Side-chain replacements in an antibody Fv modelled against TusB

The target was the sulfurtransferase complex subunit TusB from Idiomarina: MNTLHWVRDNSLSAWLEMHSHLLGQDDAFLVSEQALKTLPDSSPVAQTIYARKSDIESSKATEPSYLVVKSDAEWVELVLSFQQQMTW

The starting Fv comprised a heavy chain (HC) and a light chain (LC), each numbered sequentially: VH: QITLKESGPTLVKPTQTLTLTCSFSGFSLDEPLIGVGWIRQPPGKALEWLALIFRHGNGHHTTSLKTRLTISKDTSKNQVVLTMTNMDPVDTATYYCARAVGHSYELAISFDIWGQGTTVTVSS VL: ELVLTQPPSVSAAPGQKVTISCSGSSSNIGDGYVSWYQQLPGTAPKLLIYDNNKRPSGIPDRFSGSKSGTSATLGITGLQTGDEADYYCGTLDEFFFFWVFGGGTELTVL

Backbone model:
């Protein structure tokens, strides 16, 4: 089962400290709000980290090279492509 | 023209497994943001959403029935199949399939075209 | 089990206006997009309104929808006896990724 983890209020580092036991090989992250603003320069995980283009533009967040940006048209298809979704 | 039609048994005994097929035309489950959902309605009662599937083939099911429901598709046949295990008289209802349409920039889904429905009676 | 709240019934005379409310939460109606369905007696439901306030082709403009906060409203003007039906609201709960309908409203045209 692959899960999309939508992380918002906590940094991704904090999420990993509390919840890394829930992370599967085929999982991915969608980051917004605090999680987006606090992304490190190099990826802390092997899984893909996604962000919505509109969230990046509105928050003026830095775009690390590992971040995969999805347009408004693309992100809904992204959500639907996962077997399970978890919002944090 | 877009059409959907439900088929399957109209009478099922308690504990048996129900298998319903939604045959559709005028669209494909290869299209992004196009899916098929199943909704049921017990006699004289409200609509109850059961399951939903889009082109990726991942089934989404109502939480209360998740362990009893399986939804799958056969894109080449334009069919979606719903399986519901351990049928009980309370599951007597009209079962509808409907086309689900997702909005391209928002997580918004609606059921825009419905089948005529099939009535399933679960009788001891 | 999560169900959007609708009044069980409403009634009005031909030619009048009626509104039907649909109440939910921030994770469904608040953040989401509401659709409305008409079910005439003995028939399958039909989409009336999607995206809170948009009409599919073939739906007359006397049907309208709106949303404010965690509540949505279907408006029907120029009521006709052919409008007697059950009306359902629905939306996707974006936090738990499941669909939810309202309990339905029976409209009687007196």
């Amino acid at each position: 089962m692959n899960t999309l983890h939508w992380v918002r209020d906590n940094s991704l580092s904090a999420w990993l400290e509390m919840h890394s036991h829930l992370l599967g090989q085929d999982d991915a992250f969608l980051v917004s709000e605090q999680a987006l603003k606090t992304l490190p320069d190099s990826s802390p995980v092997a899984q893909t980290i996604y962000a919505r283009k509109s969230d990046i533009e509105s928050s003026k967040a830095t775009e690390p090279s590992y971040l995969v940006v999805k347009s408004d048209a693309e992100w809904v298809e992204l959500v639907l492509s996962f077997q399970q979704q978890m919002t944090w | 023209q877009i059409t959907l039609k439900e088929s399957g048994p109209t009478l099922v005994k308690p504990t048996q497994t129900l298998t319903l097929t939604c045959s559709f035309s005028g669209f494909s489950l290869d299209e992004p943001l196009i899916g098929v959902g199943w909704i049921r309605q017990p006699p004289g009662k409200a609509l109850e959403w059961l399951a939903l599937i889009f082109r990726h083939g991942n089934g989404h099911h109502t939480t209360s029935l998740k362990t009893r429901l399986t939804i799958s598709k056969d894109t080449s046949k334009n069919q979606v199949v719903l399986t519901m295990t351990n049928m009980d008289p309370v599951d007597t209802a009209t079962y509808y399939c409907a086309r689900a349409v997702g909005h391209s920039y928002e997580l918004a889904i609606s059921f825009d075209i419905w089948g005529q429905g099939t009535t399933v009676t679960v009788s001891s | 089990e999560l169900v959007l709240t609708q009044p069980p019934s409403v009634s009005a005379a031909p030619g009048q206006k009626v509104t039907i409310s649909c109440s939910g939460s921030s994770s469904n109606i608040g953040d989401g997009y509401v659709s409305w369905y008409q079910q005439l007696p003995g028939t399958a439901p039909k989409l009336l309104i999607y995206d809170n306030n948009k009409r599919p082709s073939g739906i007359p403009d006397r049907f309208s929808g709106s949303k404010s906060g965690t509540s949505a409203t279907l408006g029907i003007t120029g009521l006709q006896t052919g409008d007697e039906a059950d009306y359902y609201c629905g939306t996707l709960d974006e936090f738990f990724f499941f669909w939810v309908f309202g309990g339905g409203t029976e409209l009687t045209v007196l």

No binding measurements were used here; all structures and outcomes were computed.

1. The first mutant combined HC F54E and LC F95E, and its hold on the target was predicted to loosen. Neither it nor the starting design could be placed reliably on TusB, so no contacts explained the cost of exchanging two aromatic rings for carboxylates. The starting design remained the reference for comparison.

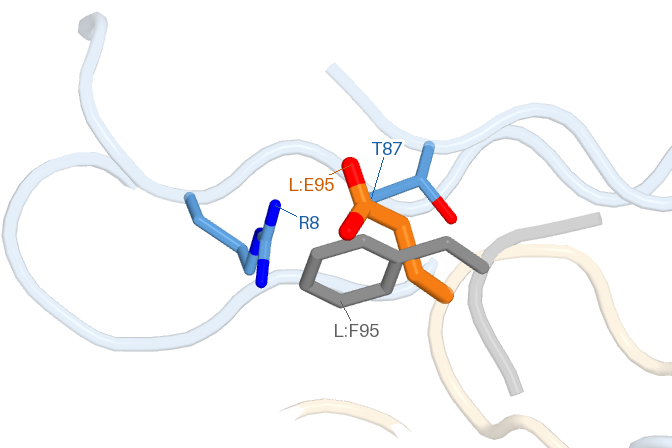
LC F95E near target R8 and T87, with the old side chain gray, the new one orange and target residues blue. Only one of the repeated predictions is pictured each time, with dashes for its possible hydrogen bonds; the description keeps to bonds found in a majority of the models.

2. According to the prediction, HC G102V and LC D31E made the binder far better at holding the target. A defined pose emerged, in which HC V102, in CDR-H3, grazed target V76 and L80, and LC E31, in CDR-L1, just reached target R8. Such light contacts hardly explained the gain, although valine may have stiffened its loop and the longer acid may have suited the arginine. This mutant became the reference.

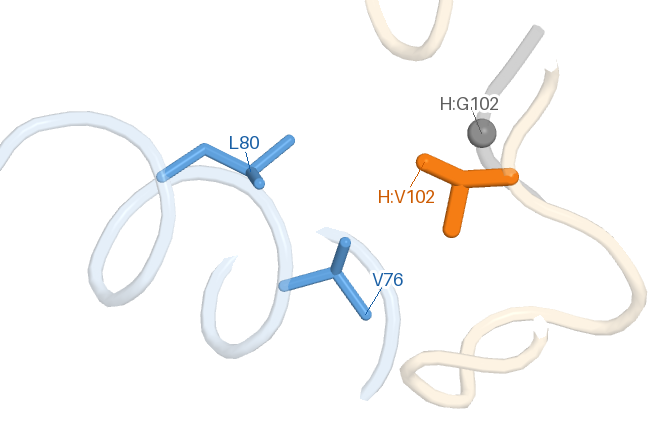
HC G102V beside target V76 and L80.

3. When HC Y105V and LC F97L were introduced, the reference remained the better predicted binder. HC V105 still lay against target D72 and A73, but its backbone hydrogen bond to target R52 was lost, as was the neighbouring HC E106 salt bridge. In CDR-L3, leucine kept phenylalanine's contacts with target V79 and Q85 but not L80. The smaller side chains probably filled these surfaces less well.

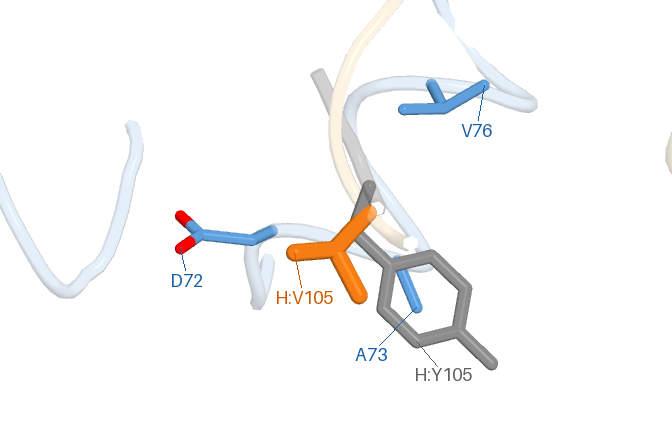
HC Y105V with target D72, A73 and V76.

4. In the presence of HC F54Y and HC N58S, both in CDR-H2, modelled binding appeared greatly diminished. Tyrosine still rested on target L80, while serine kept the hydrogen bond to the target S81 backbone but gave up packing on Q83. LC F95 also lost its main-chain bond with target T87. Either the added ring hydroxyl or the shorter serine could have unsettled the interface.

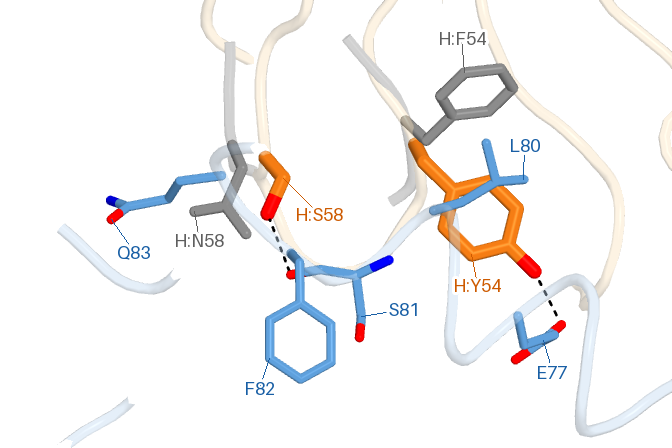
HC N58S and F54Y with target E77, L80, S81 and Q83.

5. With HC G59N in place, the binder was predicted to underperform the reference. Both residues merely brushed target Q83, although the backbone of LC E94 lost its hydrogen bond to target T87. The local contacts offered no explanation; CDR-H2 may have needed glycine's conformational freedom.

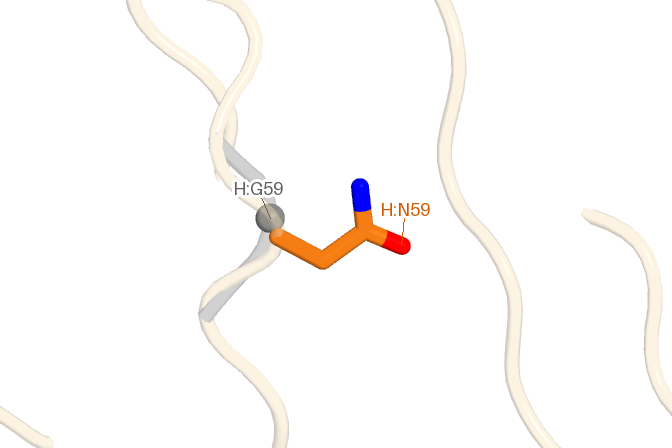
HC G59N, with no target residue close enough to be drawn.

6. Once HC L33T and HC E106R were present, the binder's hold was expected to loosen sharply. In CDR-H1, leucine had packed on target V76 and bonded through its backbone to target E77, whereas threonine only skimmed V76. HC E106 had formed a salt bridge with target R52, which arginine, being of like charge, could not replace. Both losses plausibly contributed.

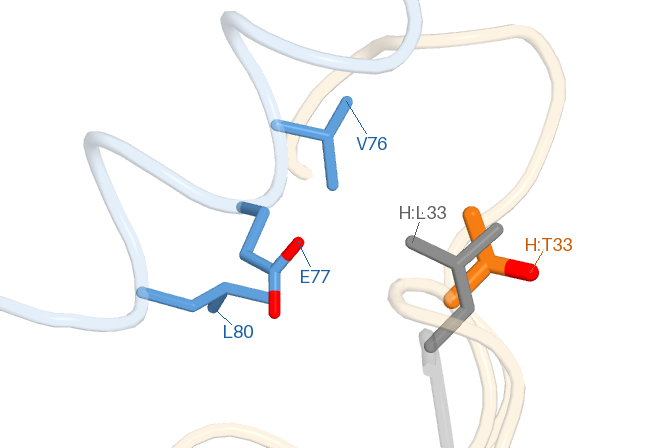
HC L33T near target V76, E77 and L80.

7. By the prediction, HC P32Q and HC R55G made the binder much worse at holding the target. Proline had made marginal contact with target E77, and arginine a salt bridge to it. The mutant had no dependable pose, so blaming the missing charge or the lost rigidity of proline remained conjecture.

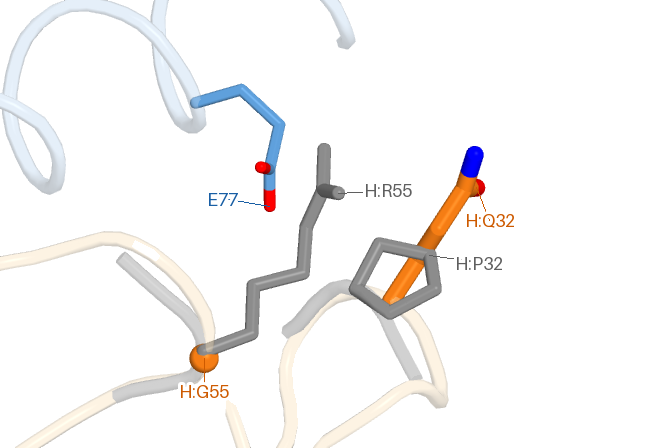
HC P32Q and R55G near target E77, with the mutant laid onto the earlier pose.

8. When HC R55K was made alone, the reference was computed to be the better binder. Lysine preserved the charge but made no persistent contact in place of the salt bridge to target E77, and HC H56 no longer packed on target L80. This suggested that arginine's reach and forked guanidinium group mattered beyond its charge.

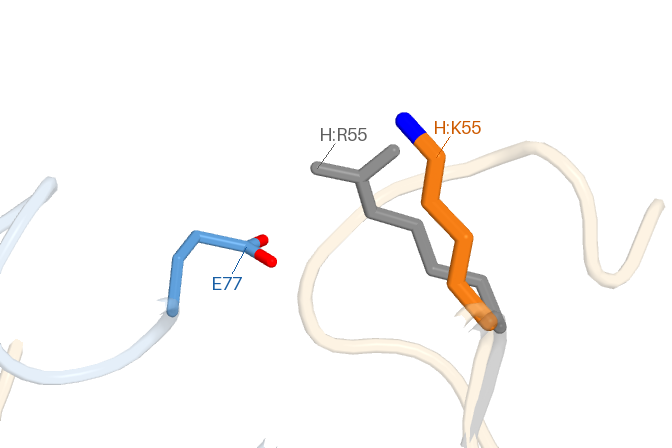
HC R55K beside target E77.

9. In the presence of HC H56N and HC Y105D, predicted binding fell steeply. Histidine had hydrogen-bonded to target E77 and packed on L80 and S81; asparagine bonded only to the L80 backbone. Aspartate stayed against target D72 and A73 but lost the backbone bond to R52. Removing the imidazole ring and placing one acid beside another were both likely costs.

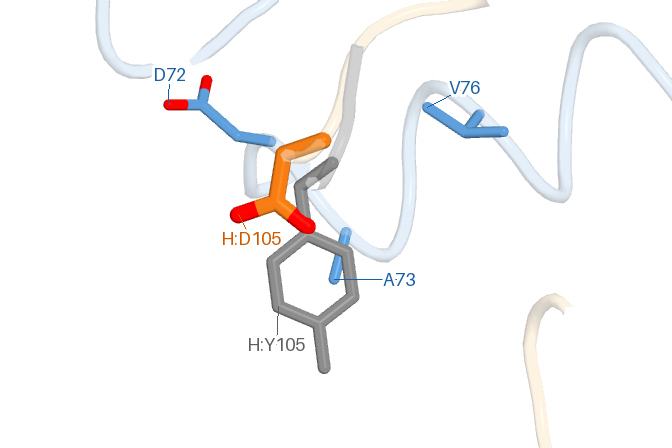
HC Y105D with target D72, A73 and V76.

10. With HC L107I in CDR-H3, the binder underperformed the reference in the model. Isoleucine retained leucine's packing on target W75 and V79 and added V76, yet HC Y105 lost its backbone bond to target R52. Branching nearer the main chain may have displaced the loop enough to outweigh the extra hydrophobic contact.

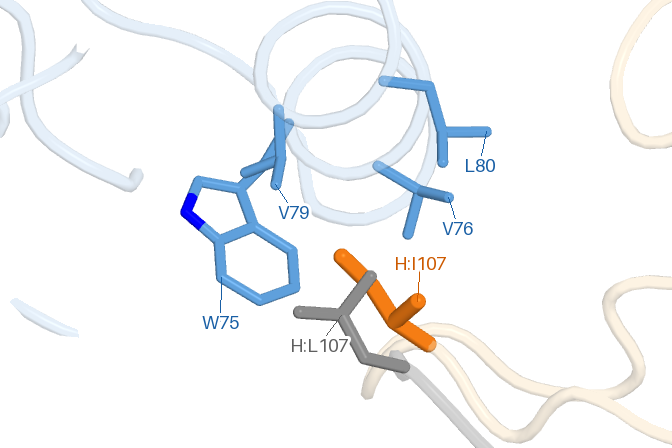
HC L107I among target W75, V76, V79 and L80.

11. Given HC F54G and LC E94A, the binder's hold was predicted to slacken greatly. Glycine left nothing to replace the ring on target L80, and the backbone bond from LC position 94 moved from target T87 to Q85. The pose shifted, with HC L33 leaving target V76 and HC Y105 leaving target R52 and D72. The phenylalanine may have been an anchor, though its effect was not isolated.

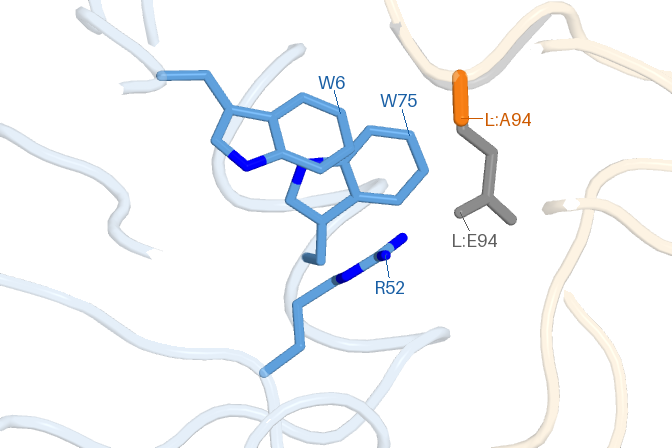
LC E94A with target W6, R52 and W75, the old binder laid onto the new pose.

12. According to the prediction, HC Y105D and LC F96Q made the binder worse at holding the target. Aspartate brought a negative charge close to target D72, presumably with some repulsion, and lacked tyrosine's contacts with target R52 and A73. LC F96 had only grazed target Q85 and M86, so glutamine, which still grazed Q85, gave up little.

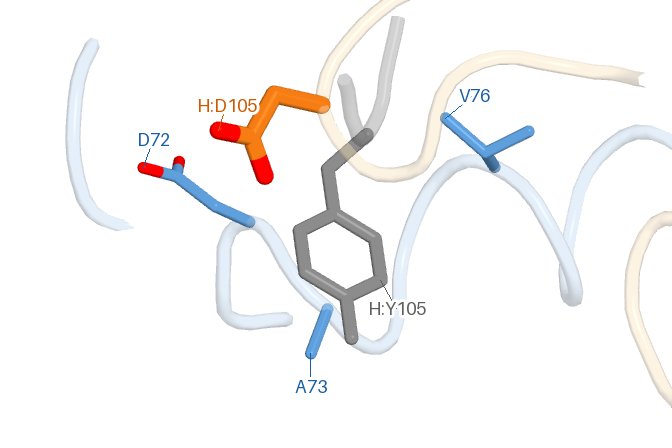
HC Y105D near target D72, A73 and V76.

13. When HC H60Q and LC F96R were introduced, the reference was outperformed in predicted binding. Histidine had lightly touched target L80, F82, Q83 and Q85, whereas glutamine hydrogen-bonded to the Q83 backbone. LC R96 packed on target M86 and bonded to the T87 backbone, although LC F95 lost its packing on target R8. Flexible donors apparently suited this stretch better than loosely engaged rings. Both replacements entered the reference.

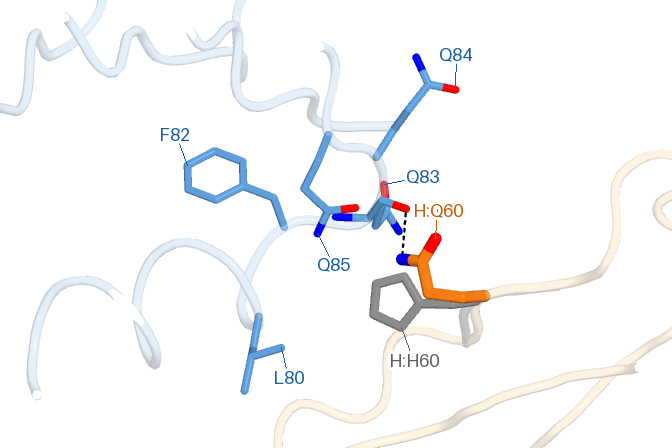
HC H60Q with target L80, F82, Q83, Q84 and Q85.

14. In the presence of HC Y105A and LC R96L, computed binding appeared much reduced. Alanine kept tyrosine's contact with target D72 but not those with A73 and R52. Leucine scarcely reached target Q85 and lost both the M86 packing and the T87 hydrogen bond, which its side chain could not donate. Both CDR3 loops were probably weakened.

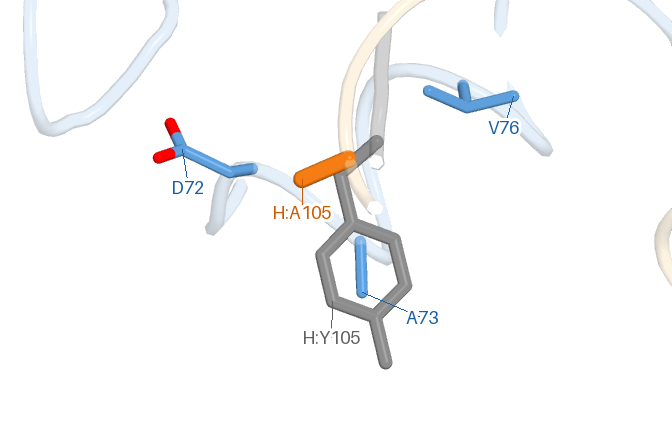
HC Y105A beside target D72, A73 and V76.

15. With HC P32Y and LC F97T in place, the binder fell far below the reference in predicted binding. Tyrosine packed on target E77, as proline did in this reference, but HC L33 lost its backbone bond to that residue. Threonine made no lasting contact where LC F97 had covered target V79, L80 and Q85. Uncovering that largely hydrophobic patch seemed a likely contributor.

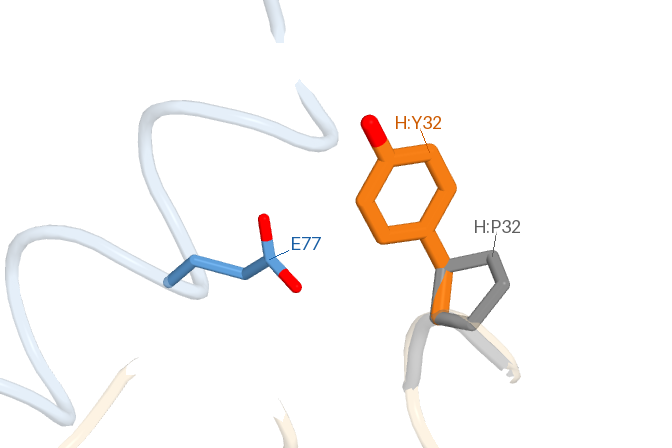
HC P32Y near target E77, with the old binder laid onto the new pose.

16. Once HC E106W and HC L107I were present, the binder's hold was expected to weaken greatly. The original residues had supplied the salt bridge to target R52 and the packing on W75 and V79, and the mutant could not be positioned with confidence. Isoleucine had already been unfavourable alone; a bulky, uncharged tryptophan probably added to the cost.

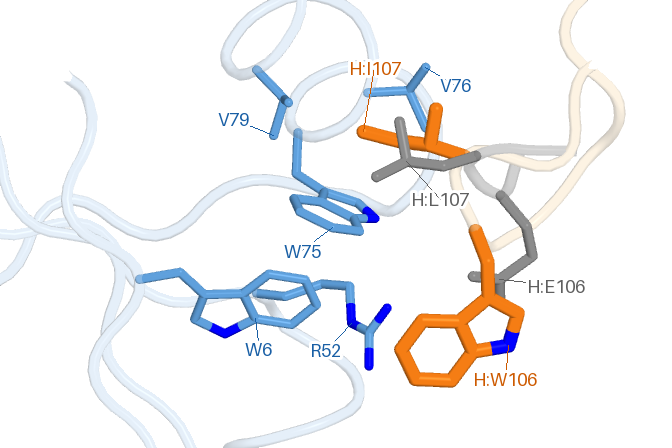
HC L107I and E106W with target W6, R52, W75, V76 and V79.

17. When HC Y105L and HC E106F were made, the reference stayed by far the better predicted binder. Leucine preserved packing on target D72 and A73 without the backbone bond to R52. Phenylalanine exchanged the salt bridge for glancing contact with target R52, W75 and V76, and LC R96 lost its bond to target T87. Hydrophobic bulk seemed a poor substitute for polar pairing with R52.

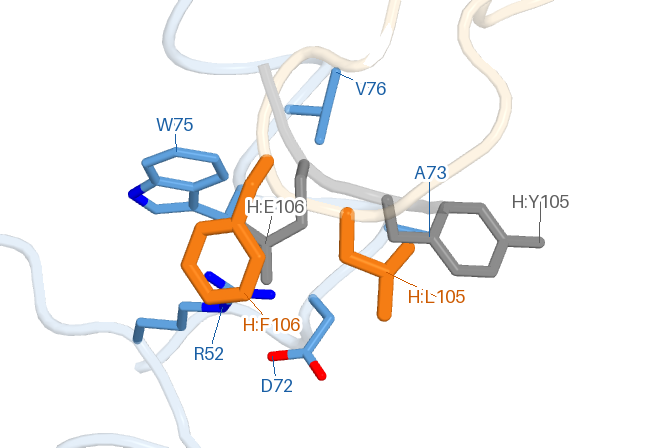
HC Y105L and E106F with target R52, D72, A73, W75 and V76.

18. In the presence of LC E94I, modelled binding appeared enhanced. This CDR-L3 position kept its backbone hydrogen bond to target T87, and HC Q60 gained a bond to target Q85. The unchanged local contact did not explain the gain, but removing the charge or adding a branched side chain may have settled the loop. The replacement was carried forward.

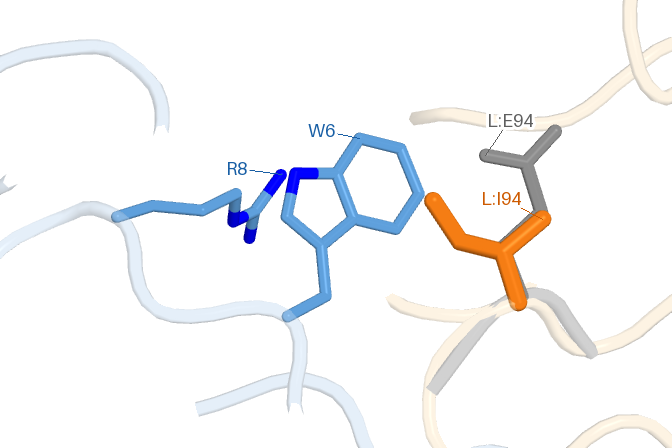
LC E94I near target W6 and R8.

Mutant 18 was the best design overall, with a confidently modelled interface and far better predicted binding than the start. It carried HC G102V and H60Q together with LC D31E, E94I and F96R: VH: QITLKESGPTLVKPTQTLTLTCSFSGFSLDEPLIGVGWIRQPPGKALEWLALIFRHGNGQHTTSLKTRLTISKDTSKNQVVLTMTNMDPVDTATYYCARAVVHSYELAISFDIWGQGTTVTVSS VL: ELVLTQPPSVSAAPGQKVTISCSGSSSNIGEGYVSWYQQLPGTAPKLLIYDNNKRPSGIPDRFSGSKSGTSATLGITGLQTGDEADYYCGTLDIFRFFWVFGGGTELTVL

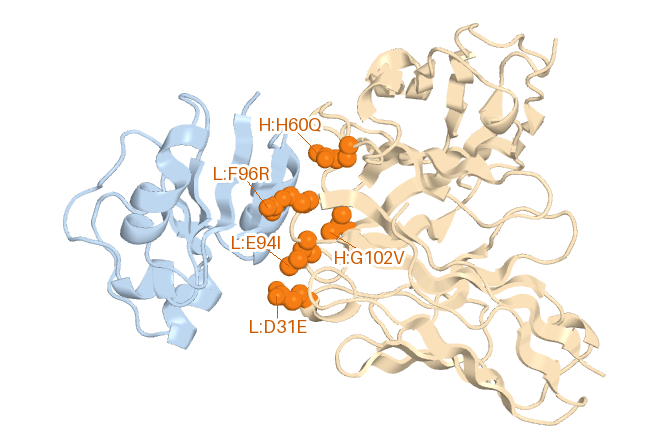
The final complex, with the target pale blue, the binder pale orange and side chains that differ from the start as orange spheres.

The predictions favoured hydrophobic cover of the target helix at W75, V76, V79 and L80, supplied by leucines at HC 33 and 107 and phenylalanines at HC 54 and LC 97. Complementary charges surrounded this patch: HC R55 met target E77, HC E106 met target R52, and LC E31 met target R8. HC H56 also bonded to target E77, and HC Y105 lay across target D72 and A73. Along the target backbone at S81, Q83 and T87, the preferred partners were the hydrogen-bond donors HC N58, HC Q60 and LC R96, supported by the main chain of LC I94 and F95.

Single replacements favoured isoleucine over glutamate at LC 94 and argued against HC G59N and even the conservative HC R55K and L107I. Paired replacements, which left individual effects less certain, argued against removing the acid at HC 106, placing an acid beside target D72, or giving up the rings of HC F54, HC H56, HC Y105 and LC F97.